The target was Retrotransposon Gag-like protein 8.

Target sequence: MDGRVQLIKALLALPIRPQTRRWRNPIPFPETFDGDTDRLPEFIVQTGAYMLVDENLFTNDALKVTFLITRMTGPALQWVIPYIRKQSPLLNDYRGFLAEMKRVFGWVEDEDF

Starting antibody Fv: VH: QVQLKQSDAELVKPGASVKISCKASGYDFTEYFLHWVKQKPEQGLDWIGYIKAKVGLIKYNEKFKDKVTLTADKSSSTASMHLNSLTSEDSAVYFCKRDDTKTDYWGQGTTLTVSS VL: DILMTQSHKFMSTSVGDRVSITCKASQDLGKKVAWYQQKPGRSPKVLIYSASKRATGVPDRFTGSGSGTDFTLTISNVQSEDLTDYFCQQTLKMPLTFGVGTKLELK

Here is the predicted structure of the unmutated complex.
């Protein structure tokens, strides 16, 4: 994760500046995730980069998790619905929500820390 | 304890269809990907696809997409693989396998023989 | 599809020897490789995952190494029960693919 944060920060150092009136997120809007395990790493990176750049919007874990949910479709959306209905504590725990997504949709893999 | 029990060996004629089952016990069947693997003598292993019942995910190896249909029955904790239009090339041992890294849970294998 | 090549279909060794079985990938896998042992008439059994980590219950004489495209399973102090088949598998991307195997035989 530290390497991904450093890469994002380096990309933000490019000569991309907010407009004088209103800033716009330079990271492309993340694609949706339907539960395809091969696409999970891309989804995590794309949503993470998008949120990291806009720290003024994504000020707490509930907003971050909500954003992830807005990008879910198909089986992924169906999976998360019970968590919403039961008001799971994971809805306010971004790292915990990502861990649960990795458990459900991801392959077992080495921890990158 | 975790067990995967597969259906008995099958002897079938070309052109027929067959269903090979894999019954899980000792764990929550719906929480794990279940893989299917084909093994022909001297040819090693071919990955067929996976199914994860909890979220309805199925993925096929493209070379088996038109041959195989994977299903799962949550109530009986049973995954099934349906093979259609059988030929001698389908004669093999078929395994189900729970997706694990540190541990290893395979079914015992089901031998399919397609013979005229 | 990622091709996994085991260049030796058969290897001869003696009990007590050290033997290394190799596997080459057609593209960079990082460390996404597993090694399996399969005895005749039995299901495969995982020995090594993530290129170098031993699976539960696997003796210390089995070690895995490598990254990228070149991977090695090393068996030190070969035992008679080790004289069987070994497969590598890439775990990076679907379709999952396996090497054709290496049979370890008594010299």
């Amino acid at each position: 994760m530290d390497g991904r944060v450093q890469l994002i920060k380096a990309l933000l150092a490019l000569p991309i500046r907010p407009q004088t009136r209103r800033w716009r997120n330079p990271i492309p809007f993340p694609e949706t995730f339907d539960g395809d395990t091969d696409r999970l790493p891309e989804f995590i990176v794309q949503t993470g980069a998008y949120m990291l750049v806009d720290e003024n919007l994504f000020t707490n874990d509930a907003l971050k998790v909500t954003f992830l949910i807005t990008r879910m479709t198909g089986p992924a959306l169906q999976w998360v619905i019970p968590y919403i209905r039961k008001q799971s504590p994971l809805l306010n725990d971004y790292r915990g929500f990502l861990a649960e997504m990795k458990r459900v949709f991801g392959w077992v893999e080495d921890e990158d820390f | 304890q975790v067990q995967l029990k597969q259906s008995d060996a099958e002897l079938v004629k070309p052109g027929a269809s067959v269903k090979i089952s894999c019954k899980a016990s000792g764990y929550d069947f719906t929480e794990y990907f279940l893989h299917w693997v084909k093994q022909k003598p001297e040819q090693g292993l071919d990955w067929i696809g996976y199914i994860k019942a909890k979220v309805g995910l199925i993925k096929y190896n493209e070379k088996f997409k038109d041959k195989v249909t994977l299903t799962a029955d949550k109530s009986s904790s049973t995954a099934s693989m349906h093979l259609n239009s059988l030929t001698s090339e389908d004669s093999a041992v078929y395994f189900c396998k729970r997706d694990d890294t540190k541990t290893d849970y395979w079914g015992q294998g089901t031998t399919l023989t397609v013979s005229s | 599809d990622i091709l996994m090549t085991q260049s030796h279909k058969f290897m001869s060794t003696s009990v007590g020897d050290r033997v290394s079985i190799t596997c080459k990938a057609s593209q960079d896998l990082g460390k996404k490789v597993a090694w399996y042992q399969q005895k005749p008439g039995r299901s495969p059994k995982v020995l090594i995952y993530s290129a170098s980590k031993r699976a539960t219950g696997v003796p210390d004489r089995f070690t895995g190494s490598g990254s990228g495209t070149d991977f090695t399973l090393t068996i030190s102090n070969v035992q008679s029960e080790d004289l069987t088949d070994y497969f590598c598998q890439q775990t990076l991307k679907m379709p999952l693919t396996f090497g054709v195997g290496t049979k370890l035989e008594l010299k």

All structures and outcomes below were computed predictions, and none was measured in a laboratory.

## Variant 1

As far as binding the target went, H:F33->Y + H:D99->Y was predicted to be detrimental. (H: and L: mark the binder's heavy and light chains, each numbered sequentially; target residues carry no prefix.) In the starting design, which served as the baseline, H:F33 in CDR-H1 packed against F105 and W107, and H:D99 in CDR-H3 also lay against W107. With tyrosine at both positions, the binder could not be placed with confidence. The added bulk may have crowded W107, and neither replacement was kept.

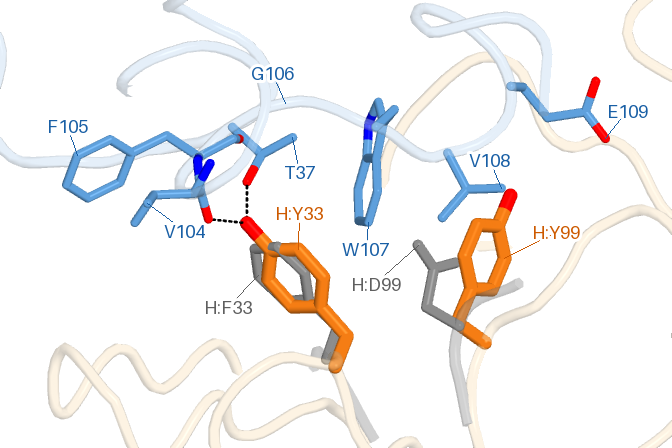
H:F33->Y + H:D99->Y near F105, W107 and V108, with old side chains in gray, new ones in orange and target residues in blue. The close-ups each come from a single predicted structure, whose polar contacts are dashed; the text goes by what most predictions agree on, which may be fewer bonds.

## Variant 2

When H:T101->V was introduced, the computed verdict for binding was essentially no change. This CDR-H3 threonine rested on V108 in a target loop. Valine, similar in shape but with a methyl in place of the hydroxyl, kept that contact and also reached E109. The added contact brought no evident advantage, so threonine stayed.

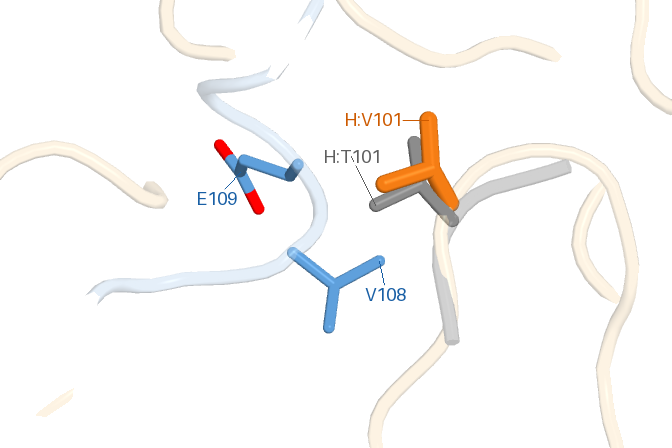
H:T101->V beside V108 and E109.

## Variant 3

The prediction flagged H:Y50->F + H:K52->R as a possible affinity loss. In CDR-H2, H:Y50 had packed against W107, while H:K52 donated a hydrogen bond to the backbone of V104, near the end of a target helix. The variant had no reliable binding arrangement and was dropped. Either the missing hydroxyl or the bulkier charged group of arginine could have been responsible.

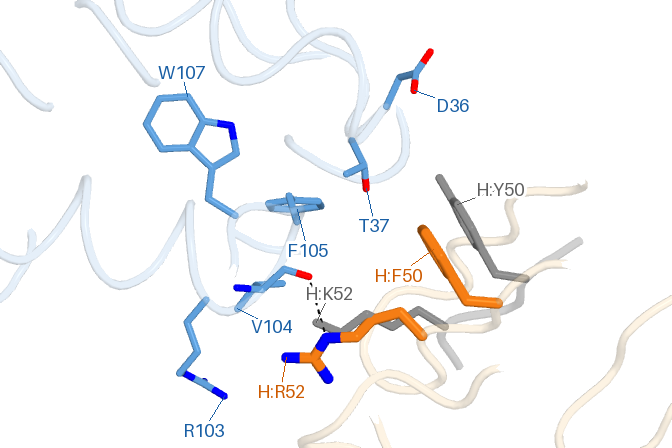
H:Y50->F + H:K52->R with T37, R103, V104 and W107.

## Variant 4

With H:K59->H, predicted binding suffered. The CDR-H2 lysine had formed salt bridges with D36 and D38, whereas the histidine variant could not be positioned reliably. Histidine is shorter and mostly uncharged at neutral pH, so it probably lacked the reach and charge to satisfy this acidic patch. Lysine was retained.

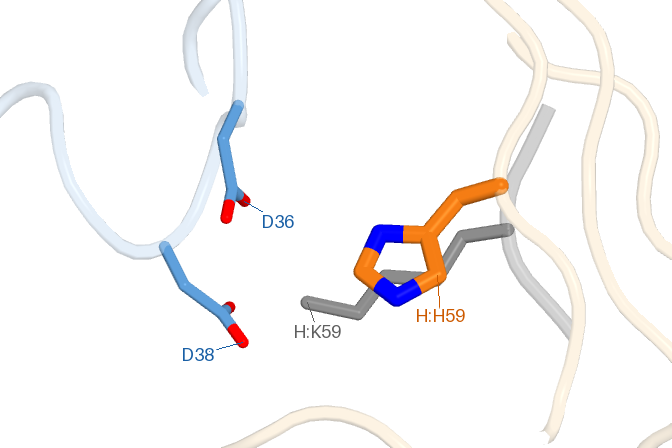
H:K59->H beside D36 and D38.

## Variant 5

For binding the target, H:F33->M + L:K53->R was modelled as detrimental. Methionine put a flexible chain in place of the ring that had met F105 and W107, while L:K53 in CDR-L2 had made no consistent target contact. This made H:F33->M the likelier cause, but the replacements were not separated and the new complex was too uncertain to interpret. The baseline stood.

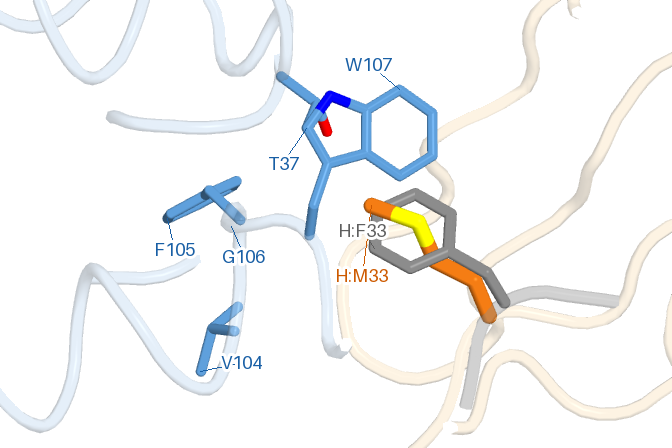
H:F33->M near T37, F105 and W107.

## Variant 6

Once H:F33->Y + H:D99->V was introduced, the predicted verdict for binding was impairment. Both original residues had touched W107, and no trustworthy contacts could be assigned to their replacements. Variant 1 had also carried H:F33->Y, which cast suspicion on the added hydroxyl, although the accompanying replacement could have done harm in each case. The pair was discarded.

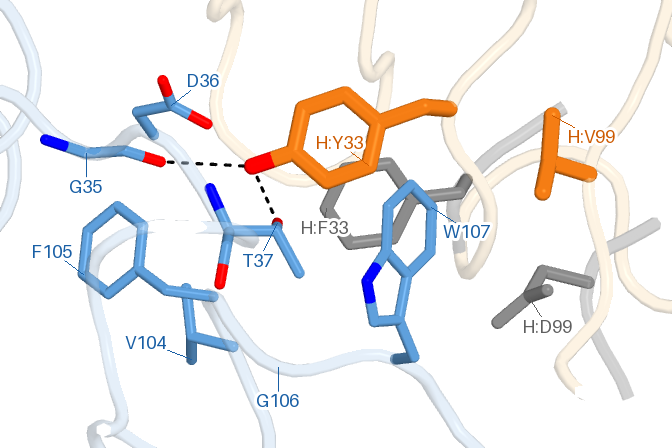
H:F33->Y + H:D99->V near T37, F105 and W107.

## Variant 7

H:F33->N + H:H35->F drew a computed flag of possible affinity loss. These neighbouring CDR-H1 side chains had both leaned on W107. The replacements removed a ring at one position and installed a larger, nonpolar ring at the other, leaving the binder's placement in doubt. The surface holding the tryptophan may have lost its fit, and both original residues stayed.

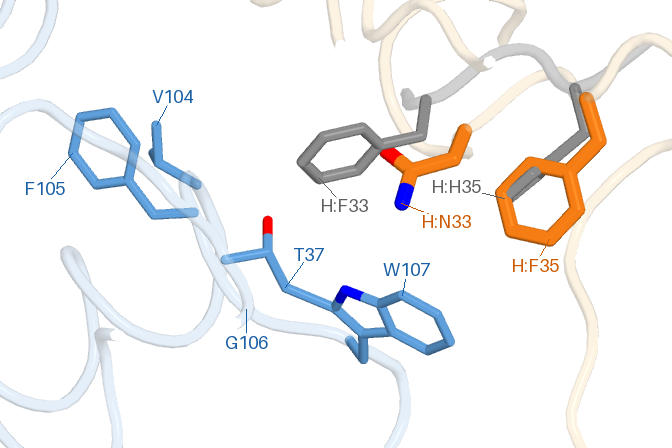
H:F33->N + H:H35->F with F105, G106 and W107.

## Variant 8

In the case of H:F33->L, modelled binding suffered. The packing against F105 and W107 gave way to an uncertain complex, and leucine was rejected. Because this replacement came alone and preserved nonpolar character, it suggested that hydrophobicity was not sufficient here and that a flat ring might matter.

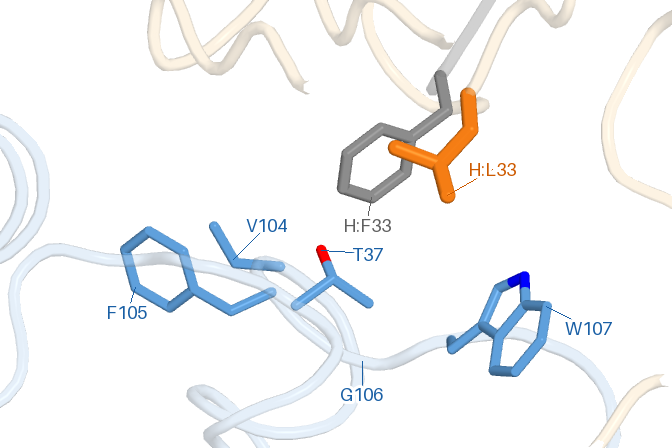
H:F33->L near T37, F105 and W107.

## Variant 9

As far as predicted binding went, H:V55->I was detrimental. The CDR-H2 valine had nestled against W79 and F105, both in helical parts of the target. Isoleucine added only a methylene group, yet no convincing arrangement emerged. The space beside these aromatic residues may have been tight, and valine remained.

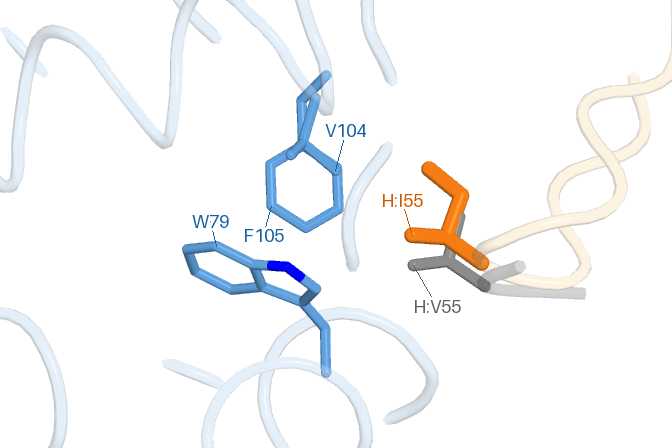
H:V55->I beside W79, V104 and F105.

## Variant 10

With H:F33->V + L:M94->R in place, the expected verdict for binding was impairment. Valine removed the ring next to F105 and W107, and arginine replaced a CDR-L3 methionine that had lain against D38 and W107. Arginine could in principle have paired with D38, but the structure was too doubtful to show this or to apportion the loss. Neither replacement was carried forward.

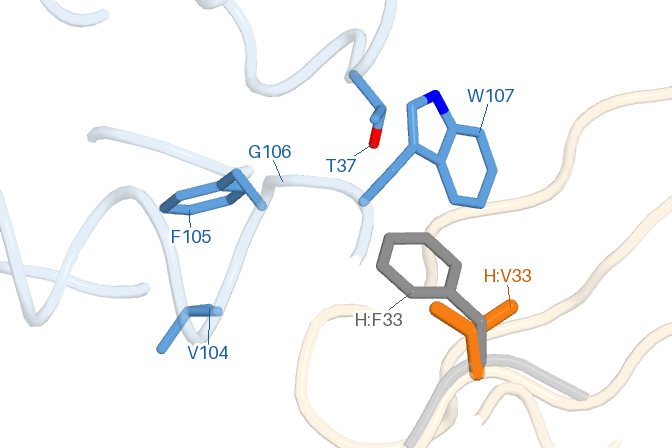
H:F33->V near F105 and W107, with the variant laid onto the baseline's pose.

## Variant 11

The prediction flagged H:Y50->W + H:K52->H as a possible large loss of affinity. Tryptophan enlarged the side chain facing W107, and histidine shortened the one that had reached the V104 backbone. No dependable complex formed in the model. Crowding, a lost hydrogen bond or both could have accounted for the drop, and the baseline was unchanged.

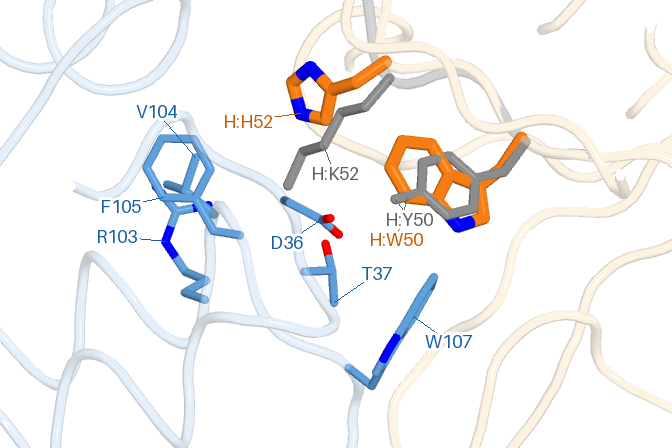
H:Y50->W + H:K52->H near V104 and W107, with the variant laid onto the baseline's pose.

## Variant 12

On the matter of L:S52->D, predicted binding was about the same. Neither serine nor aspartate at this CDR-L2 position engaged the target consistently, so the new charge probably lay too far away to count. Elsewhere H:V55 picked up a contact with V104, without evident benefit. Serine was kept.

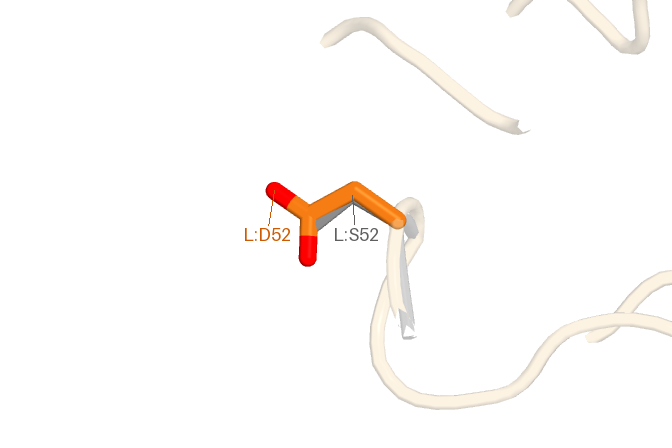
L:S52->D, with the old binder laid onto the new pose and no target residue close enough to be drawn.

## Variant 13

For target binding, H:V55->N was computed to be detrimental. A polar amide replaced the hydrocarbon that had touched W79 and F105, and the binder's position became unclear. Together with variant 9, this suggested a site suited to a side chain both small and nonpolar. Valine again stayed.

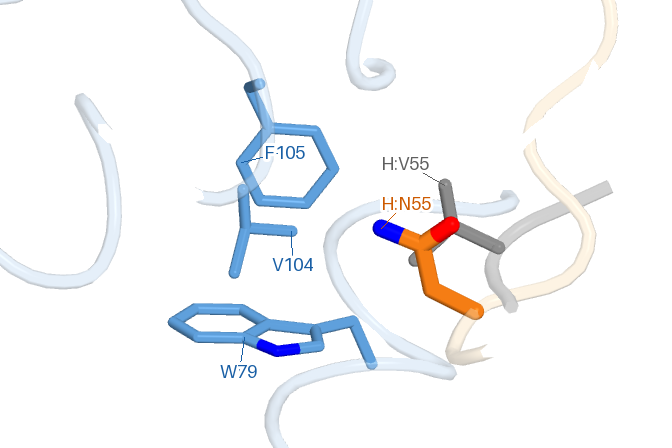
H:V55->N beside W79, V104 and F105.

## Variant 14

When L:K32->S was introduced, the modelled verdict for binding was impairment. The CDR-L1 lysine had only grazed E109, yet the serine variant had no well-defined placement. So faint a contact did not explain the result, although longer-range attraction to the acidic stretch from E109 to D112 may have contributed. Lysine was retained.

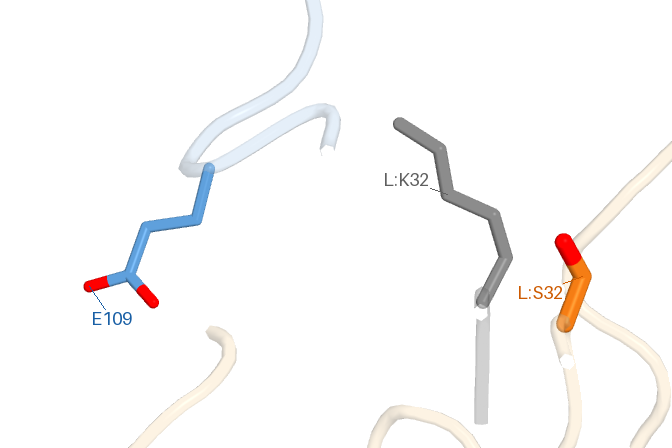
L:K32->S near E109.

## Variant 15

H:F33->H drew a computed flag of possible affinity gain. Whereas phenylalanine had packed against F105 and W107, histidine kept the W107 contact, gave up F105, and both touched and hydrogen-bonded to T37. Elsewhere, H:Y32 came to rest on V108 and H:L57 on D36.

Histidine probably suited the site because it combined a compact, flat ring with a well-placed polar atom. Leucine, methionine, valine and asparagine lacked the ring, and tyrosine carried its polar group farther out, although of these only leucine had been tried alone. This variant became the baseline.

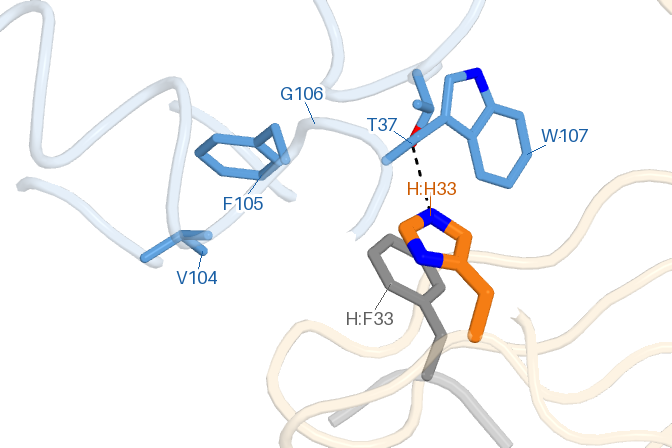
H:F33->H with T37, F105 and W107.

## Variant 16

With H:L57->E added to the new baseline, predicted binding suffered greatly. The CDR-H2 leucine had covered the loop residues G35 and D36, and with glutamate no credible arrangement was found. A carboxylate here would likely have been repelled by D36 and costly to shield from water. Leucine stayed.

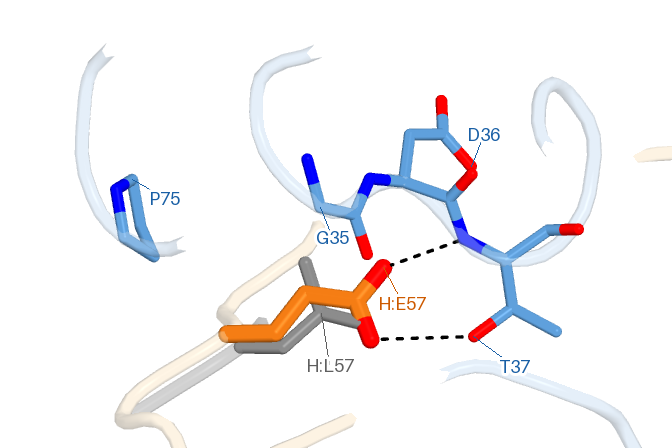
H:L57->E near G35, D36, T37 and P75.

## Variant 17

As far as binding the target went, H:D99->P + L:M94->T was predicted to be highly beneficial. Threonine preserved the methionine's packing against D38 and W107 and added hydrogen bonds to D38, involving both backbone and side chain. Proline gave up the aspartate's contact with W107 and only brushed V108 and E109. Meanwhile, H:K52 gained a hydrogen bond to the R103 backbone, and H:L57 lost its contact with D36.

The new hydrogen bonds offered one explanation. Proline may also have stiffened CDR-H3 or helped by removing a negative charge near an acidic loop. Since the replacements came together, neither could be credited alone, and both were kept.

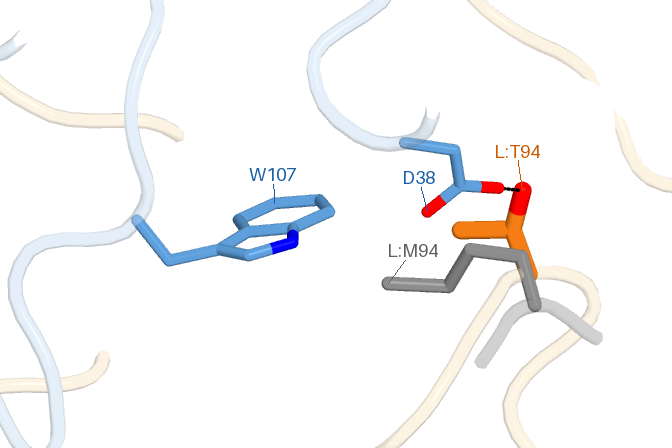
L:M94->T beside D38 and W107.

## The resulting design

The best design carried H:F33->H + H:D99->P + L:M94->T. It was predicted to bind far better than the starting Fv, although confidence in its modelled interface was only moderate.

Final sequence: VH: QVQLKQSDAELVKPGASVKISCKASGYDFTEYHLHWVKQKPEQGLDWIGYIKAKVGLIKYNEKFKDKVTLTADKSSSTASMHLNSLTSEDSAVYFCKRPDTKTDYWGQGTTLTVSS VL: DILMTQSHKFMSTSVGDRVSITCKASQDLGKKVAWYQQKPGRSPKVLIYSASKRATGVPDRFTGSGSGTDFTLTISNVQSEDLTDYFCQQTLKTPLTFGVGTKLELK

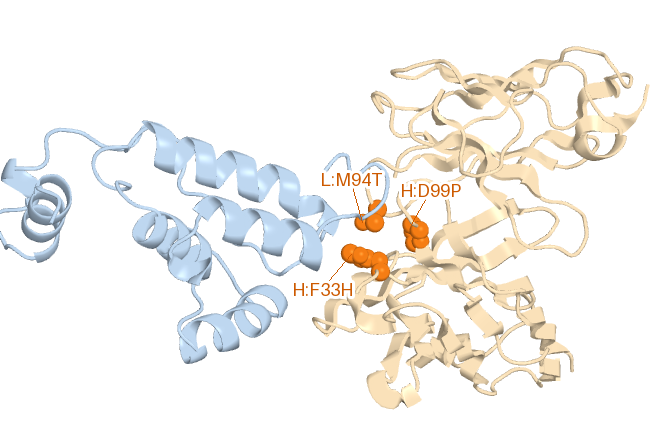
The whole final complex, with the target in pale blue, the binder in pale orange and the side chains that differ from the start as orange spheres.

The predictions favored a binder that surrounded W107 while satisfying the polar groups nearby. H:H33, H:H35, H:Y50 and L:T94 all packed against this tryptophan, with H:H33 hydrogen-bonded to T37, H:Y50 to the T37 backbone and L:T94 to D38. The preferred side chains were a small polar ring at H:33 and, as a pair, a short hydroxyl-bearing residue at L:94 with proline at H:99.

Around this core, they favored a long cationic side chain at H:59 for D36 and D38, a small nonpolar one at H:55 for W79 and F105, leucine at H:57 over G35, and lysine at L:32. H:K52 held the backbone of R103 and V104, and both variants that altered it together with H:Y50 fared worse. H:E31 formed a salt bridge with R103, H:K54 placed a like charge near that arginine, and H:Y32 touched V108, but none of these positions was varied.

Above all, the predictions argued against a negative charge at H:57 and against combining a larger ring at H:50 with histidine at H:52. They also disfavored extra bulk or polarity at H:55, an aliphatic side chain at H:33, and giving up the lysine at H:59 or L:32.